# Substitutions in a nanobody designed against a PadR family regulator

The target was a bacterial PadR family transcriptional regulator.

Target sequence: MKSKLERRMFLGFIYIHILHHALEAPIYGSWMIEELREHGYDMSAGTLYPILHRMEDEGLLETEKVIVNAHQRIHYQCTPFGAQMLQKSKRKLSELLNEI

Starting nanobody, numbered sequentially along the chain: EVQLVESGGGVVQPGGSLRLSCAASGFTVSTNAMYWYRQAAGIERELIASILTSGSTSYVDSVKGRFTISRDNSENTMYLQMNSLRAEDTGLYYCAKRDEAAVKNRKPYKSALYWGQGTLVTVSS

A model of the two together, with the target as the first chain:
Amino acid sequence: MKSKLERRMFLGFIYIHILHHALEAPIYGSWMIEELREHGYDMSAGTLYPILHRMEDEGLLETEKVIVNAHQRIHYQCTPFGAQMLQKSKRKLSELLNEI
Amino acid sequence: EVQLVESGGGVVQPGGSLRLSCAASGFTVSTNAMYWYRQAAGIERELIASILTSGSTSYVDSVKGRFTISRDNSENTMYLQMNSLRAEDTGLYYCAKRDEAAVKNRKPYKSALYWGQGTLVTVSS
């Protein structure tokens, strides 16, 4: 149950990673999996896609279907609300880091 | 080639209304995701409204219910209707378009937005 606990503890950092990148440019699932892995978050598609869907439901991300090499791919981008929450989260992290 | 020209800014009292326009050339407004940003003095630009190619719109909470993003395909123009303006809405307003090729890939990436020059909105009593 340590991995479930670790996921719960780091979910906020994962949200911030996703919002940051999706604000810069549209992202897609397989790209985000690799990006998180490079930062030490071992992420499967079965774990990431439910997170992305939840973030869309929460109004943090919005989606567009695009055609890449004759196949549909879903691009996620940060909404105005998501950008606001990213900014709030960055301030909270800065405050926490200064305490510890 | 790609150009965005904002207009419609001005000085208005609290509670007033303005309509901003973003005249586009070099691309078609209806087939591109487009955005409104604003920038108050000394602060980073804030994304406040978006309209996707589907016509779906999104807003930051501080403007939701007061601002409406829309487009007129026959004039190739995007609009921001701003109602119930407050002093905190004061700032430089930019329209933006993302480069259609912009997407996260495995290369170093910088923002690929095309911007207008901005139009100034001042809300003061």
């Amino acid at each position: 149950m340590k991995s479930k606990l670790e996921r719960r503890m780091f979910l906020g950092f994962i949200y911030i990673h996703i919002l940051h990148h999706a604000l810069e440019a549209p992202i897609y699932g397989s790209w985000m999996i690799e990006e998180l892995r490079e930062h030490g978050y071992d992420m499967s598609a079965g774990t990431l896609y439910p997170i992305l869907h939840r973030m869309e439901d929460e109004g943090l991300l919005e989606t567009e279907k695009v055609i890449v090499n004759a196949h549909q791919r879903i691009h996620y981008q940060c909404t105005p609300f998501g950008a606001q929450m990213l900014q709030k989260s960055k301030r909270k992290l800065s405050e926490l880091l200064n305490e510890i | 080639e790609v150009q965005l020209v904002e207009s419609g800014g001005g000085v208005v009292q609290p509670g007033g209304s303005l309509r901003l326009s973003c005249a586009a050339s070099g691309f078609t407004v209806s087939t591109n995701a487009m955005y409104w940003y604003r920038q108050a003095a000394g602060i980073e630009r804030e994304l406040i409204a978006s309209i996707l190619t589907s016509g779906s719109t999104s807003y930051v909470d501080s403007v939701k219910g007061r601002f409406t993003i829309s487009r007129d395909n026959s004039e190739n123009t995007m609009y921001l209707q701003m109602n119930s303006l407050r002093a905190e809405d004061t700032g430089l307003y930019y329209c933006a378009k993302r480069d259609e090729a912009a997407v996260k890939n495995r290369k170093p990436y910088k923002s690929a937005l095309y911007w207008g020059q901005g139009t100034l909105v001042t809300v003061s009593s």

Every structure and binding outcome described here was predicted by computation, and none was measured.

## Ser50Tyr, Lys104Trp and Asn105Val

The first candidate changed three nanobody residues. Ser50 in CDR2 had hydrogen-bonded to target Glu62 and rested against Pro80. In CDR3, Lys104 had contacted target His21, Glu24 through Ile27, and Trp31, which nanobody Asn105 only grazed. Predicted binding was weaker than for the starting design, which remained the incumbent. No reliable pose emerged, and the loss could not be assigned to any one substitution.

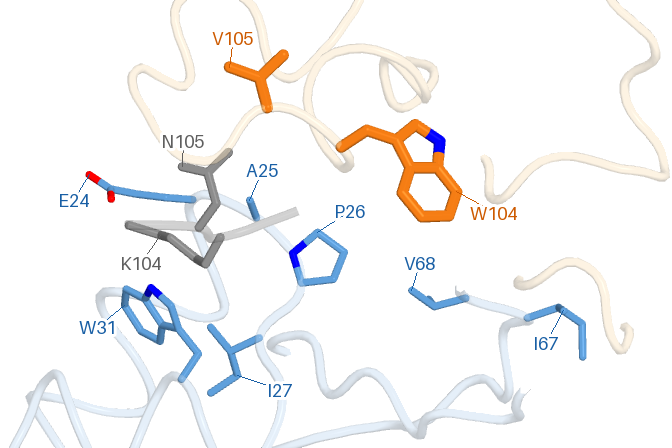
Lys104Trp and Asn105Val overlaid on the earlier pose near target Glu24, Pro26 and Trp31, with old side chains gray, new ones orange and target residues blue. Dashes in these pictures mark polar contacts in a single prediction; the text follows the consensus of the predictions, so the two can differ.

## Lys104Arg

Arginine preserved the positive charge of nanobody Lys104, which had formed a salt bridge with target Glu24 and hydrogen bonds with His21 and Pro26. Predicted binding was essentially unchanged, and the incumbent stayed. Arg104 made no consistent target contact, suggesting that the lysine's interactions were less important than they looked.

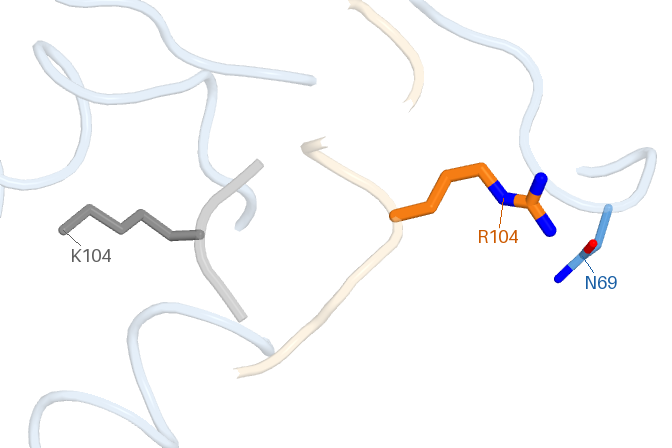
Lys104Arg near target Asn69, with the old binder overlaid on the new pose.

## Ser58Leu

Leucine replaced CDR2 Ser58, which had hydrogen-bonded to target Glu62 and lain against Pro80. This candidate was discarded with far weaker predicted binding. The complex could not be modelled with confidence, but leucine is larger than serine and lacks its hydroxyl, so it may have crowded the site while removing a polar contact.

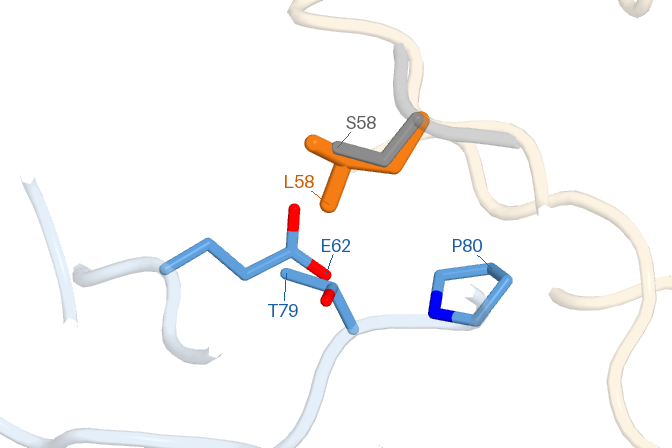
Ser58Leu overlaid on the earlier pose beside target Glu62, Thr79 and Pro80.

## Ala33Val

In CDR1, Ala33 had lightly touched the target strand residues Glu64 and Gln77. Replacing it with valine strengthened predicted binding and gave a new incumbent. Val33 remained in marginal contact, but nanobody Arg98 exchanged a hydrogen bond to the target Glu24 backbone for a salt bridge with Glu64 and a hydrogen bond to Gln77. The benefit may therefore have been indirect, with the branched side chain repositioning the arginine.

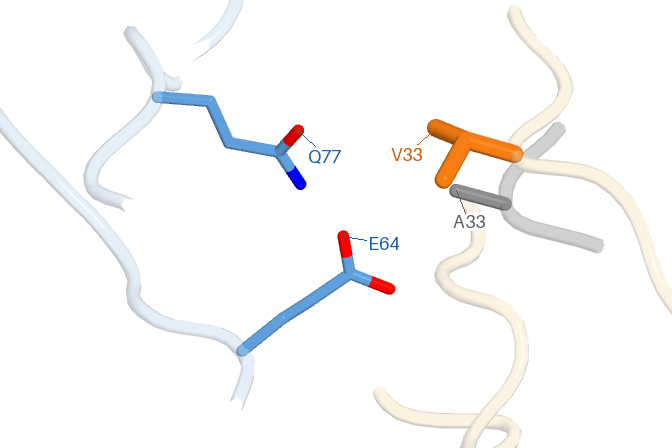
Ala33Val beside target Glu64 and Gln77.

## Ser58His, Arg98Asp and Lys104Tyr

Each of these nanobody residues had engaged a target glutamate: Ser58 hydrogen-bonded to Glu62, while CDR3 Arg98 and Lys104 formed salt bridges with Glu64 and Glu24, respectively. Predicted binding fell far below that of the incumbent, and no dependable pose was found. Removing positive charges and adding a negative one plausibly suited this acidic surface poorly, although the individual effects were not separable.

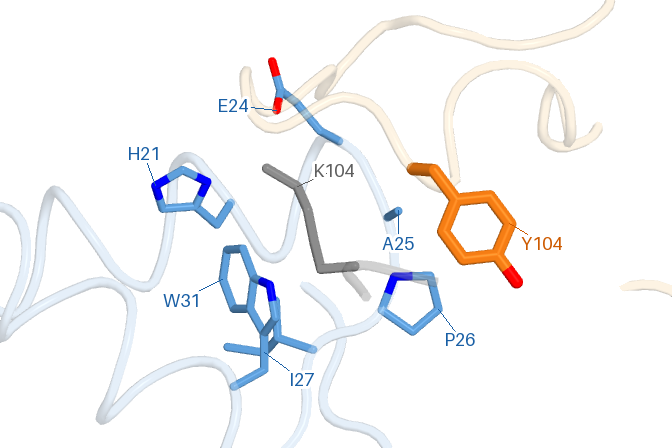
Lys104Tyr overlaid on the earlier pose near target His21, Glu24 and Trp31.

## Tyr109Arg

CDR3 Tyr109, which lay against target Glu24 and hydrogen-bonded to it, became arginine. The result was weaker predicted binding. Despite its complementary charge, Arg109 scarcely reached Glu24. Elsewhere, nanobody Glu44 gained a hydrogen bond to target Gln87, but nanobody Arg98 lost its salt bridge and Asp61 left target Phe81. The losses apparently outweighed the gains.

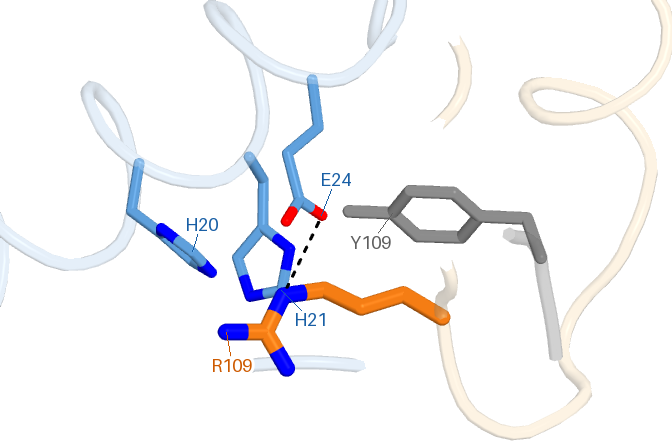
Tyr109Arg near target His20, His21 and Glu24, with the old binder overlaid on the new pose.

## Ser50Asp, Ser58Gln and Tyr59Asp

This candidate altered CDR2, where both serines had contacted target Glu62 and Pro80, and Tyr59 had brushed Pro80 and Phe81. Binding was predicted to be weaker. Gln58 retained a hydrogen bond to target Glu62 and lay against Thr79 and Pro80, but Asp50 put a negative charge beside that same glutamate. Repulsion was a likely contributor, though it was not tested alone and contacts with target Phe81 and His21 also disappeared.

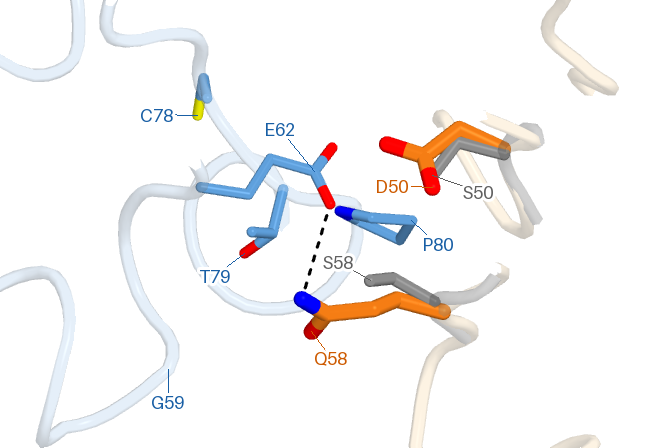
Ser58Gln and Ser50Asp beside target Glu62, Thr79 and Pro80.

## Ser50Trp

Tryptophan was substituted for nanobody Ser50, the neighbor of target Glu62 and Pro80. Predicted binding weakened sharply. With no trustworthy pose, the cause remained uncertain, but an indole ring probably needed more room than the serine's site offered.

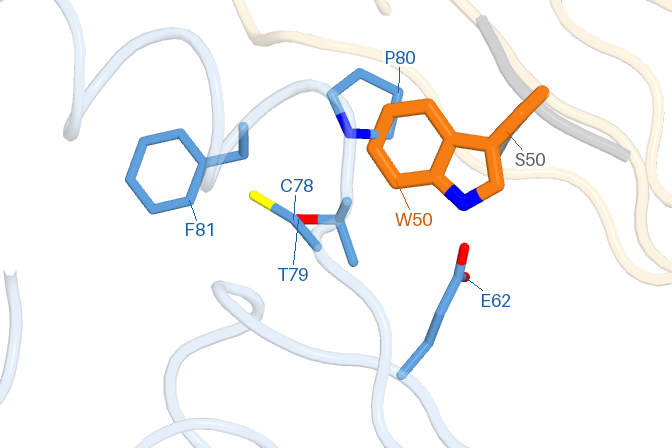
Ser50Trp overlaid on the earlier pose near target Glu62, Pro80 and Phe81.

## Arg98Tyr

Tyrosine replaced CDR3 Arg98, which had touched target Pro26, paired with Glu64 and hydrogen-bonded to Gln77. Predicted binding was stronger, and Tyr98 joined Val33 in the incumbent. The tyrosine lay along target Leu23 through Pro26, where a helix gave way to a loop, and hydrogen-bonded to the Leu23 backbone. Nanobody Val33 and Thr53 also settled against target Glu64. This closer fit seemed to outweigh the loss of the salt bridge and of contacts with target His21 and Phe81.

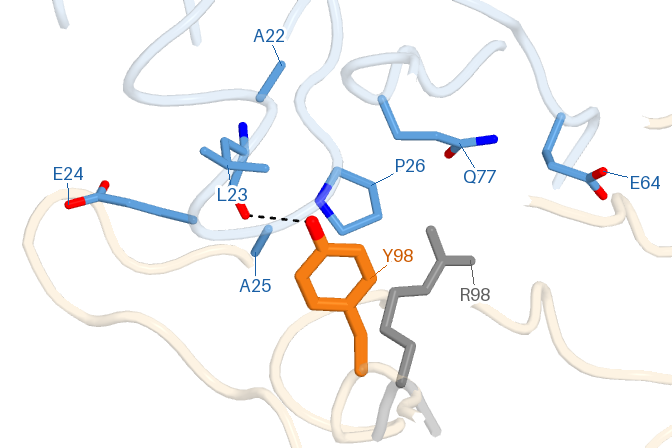
Arg98Tyr with target Leu23 through Pro26, Glu64 and Gln77.

## Thr53Arg

CDR2 Thr53, hydrogen-bonded to target Glu64 through both backbone and side chain, was changed to arginine. The candidate was predicted to bind more weakly and was not retained. Arg53 kept the backbone bond and formed a salt bridge with Glu64, but nanobody Val33 and Ser50 lost their close fit against target Glu64 and Pro80, respectively. The longer side chain may have disturbed the surrounding interface.

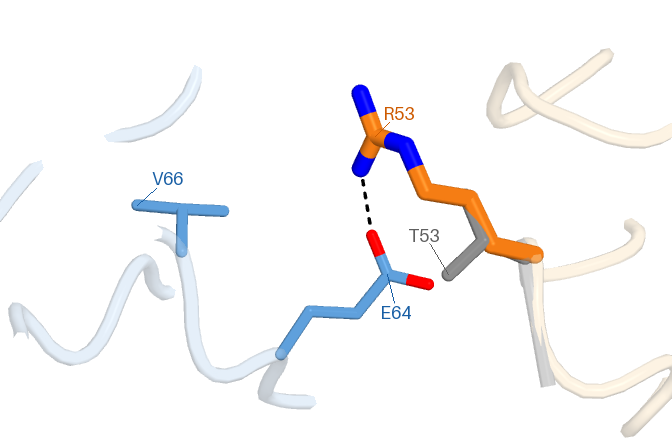
Thr53Arg beside target Glu64 and Val66.

## Lys104Arg, Pro108Ser and Ser111Asn

All three substitutions lay in CDR3. In the incumbent, Lys104 by now made only a backbone hydrogen bond to target Arg73, while Pro108 rested on target Trp31 and Ser111 skimmed target Glu24. Together the changes strengthened predicted binding, and all were carried forward. Arg104 kept the backbone bond, whereas Ser108 and Asn111 had no persistent target contacts. Nanobody Arg106, however, gained contact with target Tyr28 and a backbone hydrogen bond to Trp31. The loop may have adopted a more suitable shape, but no single substitution could be credited.

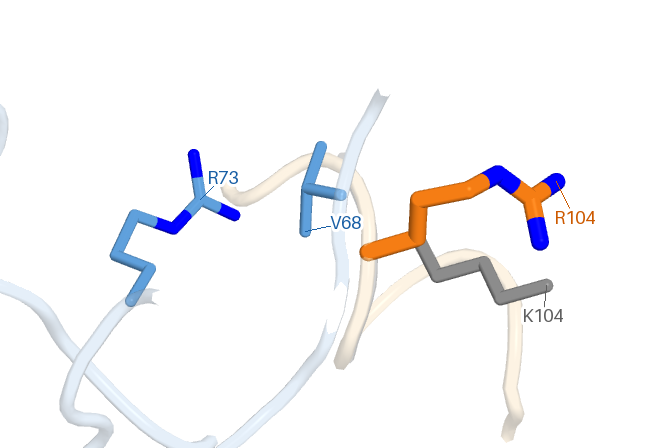
Lys104Arg beside target Val68 and Arg73.

## Tyr98Arg

This candidate restored arginine at nanobody position 98, where tyrosine had covered target Glu24 through Pro26 and bonded to the Leu23 backbone. Predicted binding became much weaker. Arg98 hydrogen-bonded to the target Leu23 and Glu24 backbones and still touched Ala25 and Pro26, but nanobody Val33, Arg104 and Arg106 lost contacts with target Glu64, Arg73 and Tyr28, respectively. The aromatic ring thus appeared to support the interface well beyond its own site.

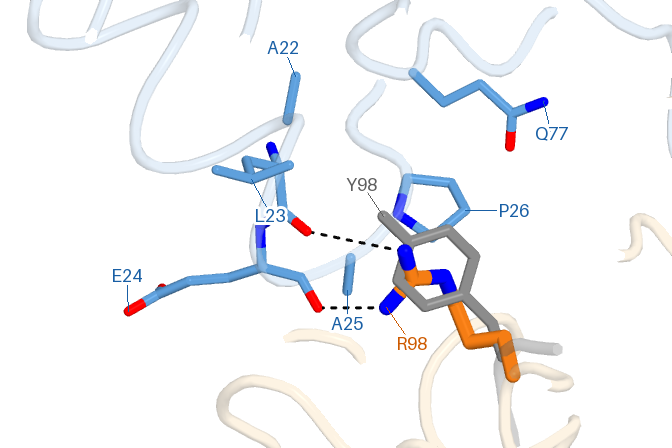
Tyr98Arg with target Leu23 through Pro26 and Gln77.

## Val33Leu, Ser58Leu and Tyr59Lys

Before these substitutions, nanobody Val33 had pressed against target Glu64 and Ser58 against target Pro80, while Tyr59 had only glanced target Pro80 and Phe81. The combination gave far weaker predicted binding and no reliable pose. Ser58Leu was a plausible cause, given its earlier effect alone, but the other changes may have contributed.

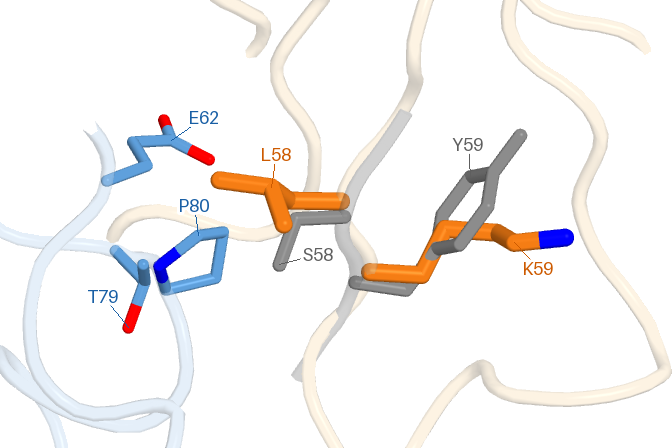
Ser58Leu and Tyr59Lys overlaid on the earlier pose near target Glu62, Thr79 and Pro80.

## Ser58Tyr

Nanobody Ser58, still seated against target Pro80, was exchanged for tyrosine, which also carries a hydroxyl. Predicted binding was greatly weakened, and the nanobody could not be placed with confidence. Together with the leucine result, this suggested that size mattered here, particularly since the incumbent's serine no longer hydrogen-bonded to target Glu62.

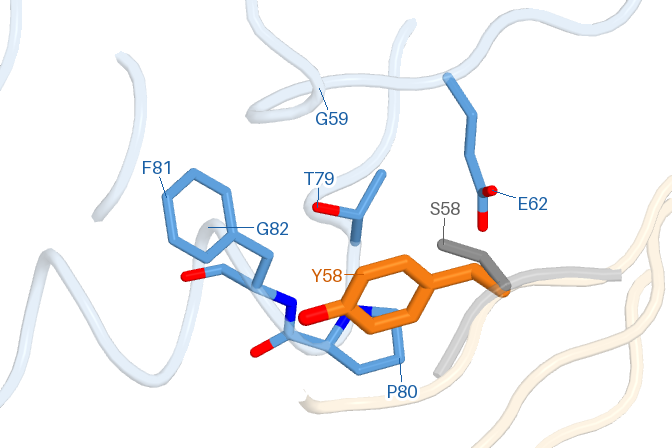
Ser58Tyr overlaid on the earlier pose near target Glu62, Pro80 and Phe81.

## Val33His, Tyr98Val and Arg106Ile

Nanobody Val33 had contacted target Glu64, and Tyr98 the target stretch from Leu23 to Pro26. CDR3 Arg106 had formed a salt bridge with target Glu24, bonded to the His21, Ala25 and Pro26 backbones, and lain against Tyr28 and Trp31. Replacing all three left predicted binding far weaker. No convincing pose was obtained and no change was isolated, but valine and isoleucine could not have supplied the side-chain hydrogen bonds of the residues they replaced.

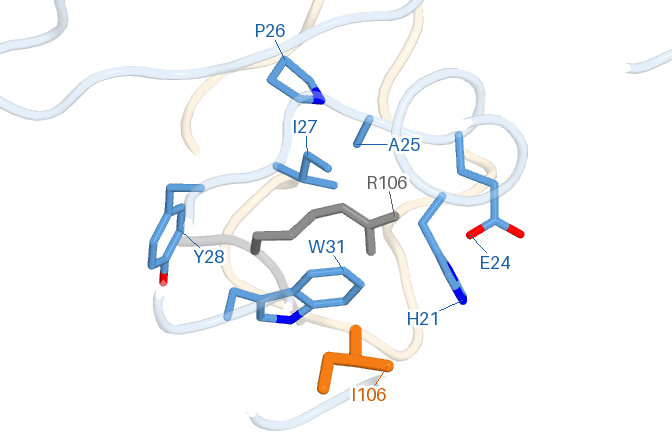
Arg106Ile overlaid on the earlier pose near target His21, Glu24, Tyr28 and Trp31.

## Tyr109Ile

Isoleucine replaced CDR3 Tyr109, which at this stage only grazed target Glu24. Predicted binding held about level, so the incumbent was kept. Ile109 touched the glutamate just as lightly, consistent with a position that had become peripheral.

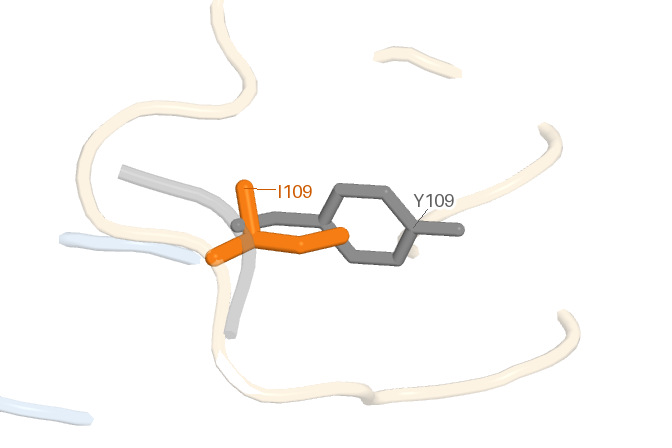
Tyr109Ile, with no target residue close enough to be drawn.

## Lys110Asp

This substitution reversed the charge of CDR3 Lys110, which had made slight contact with target Glu24. There was no appreciable change in predicted binding, and the lysine stayed. Asp110 lay near the like-charged glutamate, but the repulsion was perhaps screened by solvent at the margin of the interface.

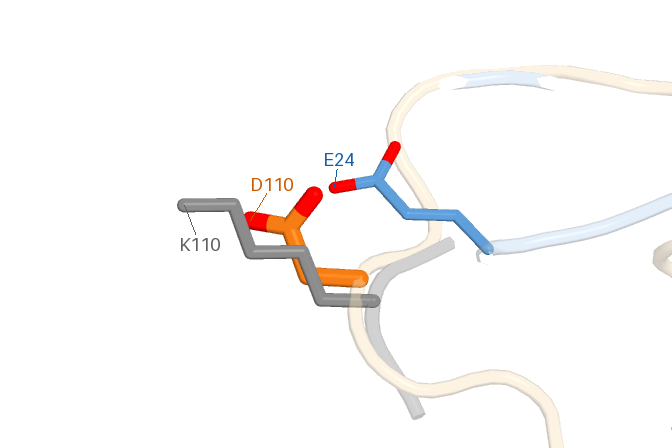
Lys110Asp beside target Glu24.

## Ala33Val, Arg98Tyr, Lys104Arg, Pro108Ser and Ser111Asn together

The best design carried these five substitutions. Its predicted binding was far stronger than that of the starting nanobody, and its interface was modelled with confidence.

Final sequence: EVQLVESGGGVVQPGGSLRLSCAASGFTVSTNVMYWYRQAAGIERELIASILTSGSTSYVDSVKGRFTISRDNSENTMYLQMNSLRAEDTGLYYCAKYDEAAVRNRKSYKNALYWGQGTLVTVSS

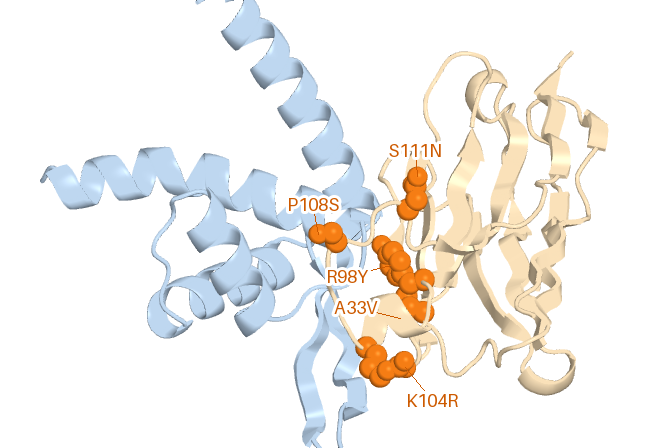
The whole final complex, with the target pale blue, the binder pale orange and side chains that differ from the start as orange spheres.

Around target Glu62, Glu64 and Pro80, the predictions favored compact nanobody side chains: serine at 50 and 58, threonine at 53 and valine at 33. Nanobody Leu52 and the framework residues Leu47 and Val60 added nonpolar contacts, although they were never varied. Along the target surface from His21 to Trp31, the predictions favored an aromatic, hydrogen-bonding tyrosine at nanobody position 98. Nanobody Arg106 supplied complementary charge and hydrogen bonds there, though it was never changed alone. The CDR3 combination of Arg104, Ser108 and Asn111 was favored as a set, possibly for its effect on loop shape.

The predictions argued most clearly against bulky side chains at nanobody positions 50 and 58, and more tentatively against an acidic residue beside target Glu62. They also gave no general reward for positive charge near the target's glutamates, since arginine was disfavored at nanobody positions 53, 98 and 109. This surface appeared to prefer side chains that preserved the fit of their neighbors over those that merely offered an opposite charge.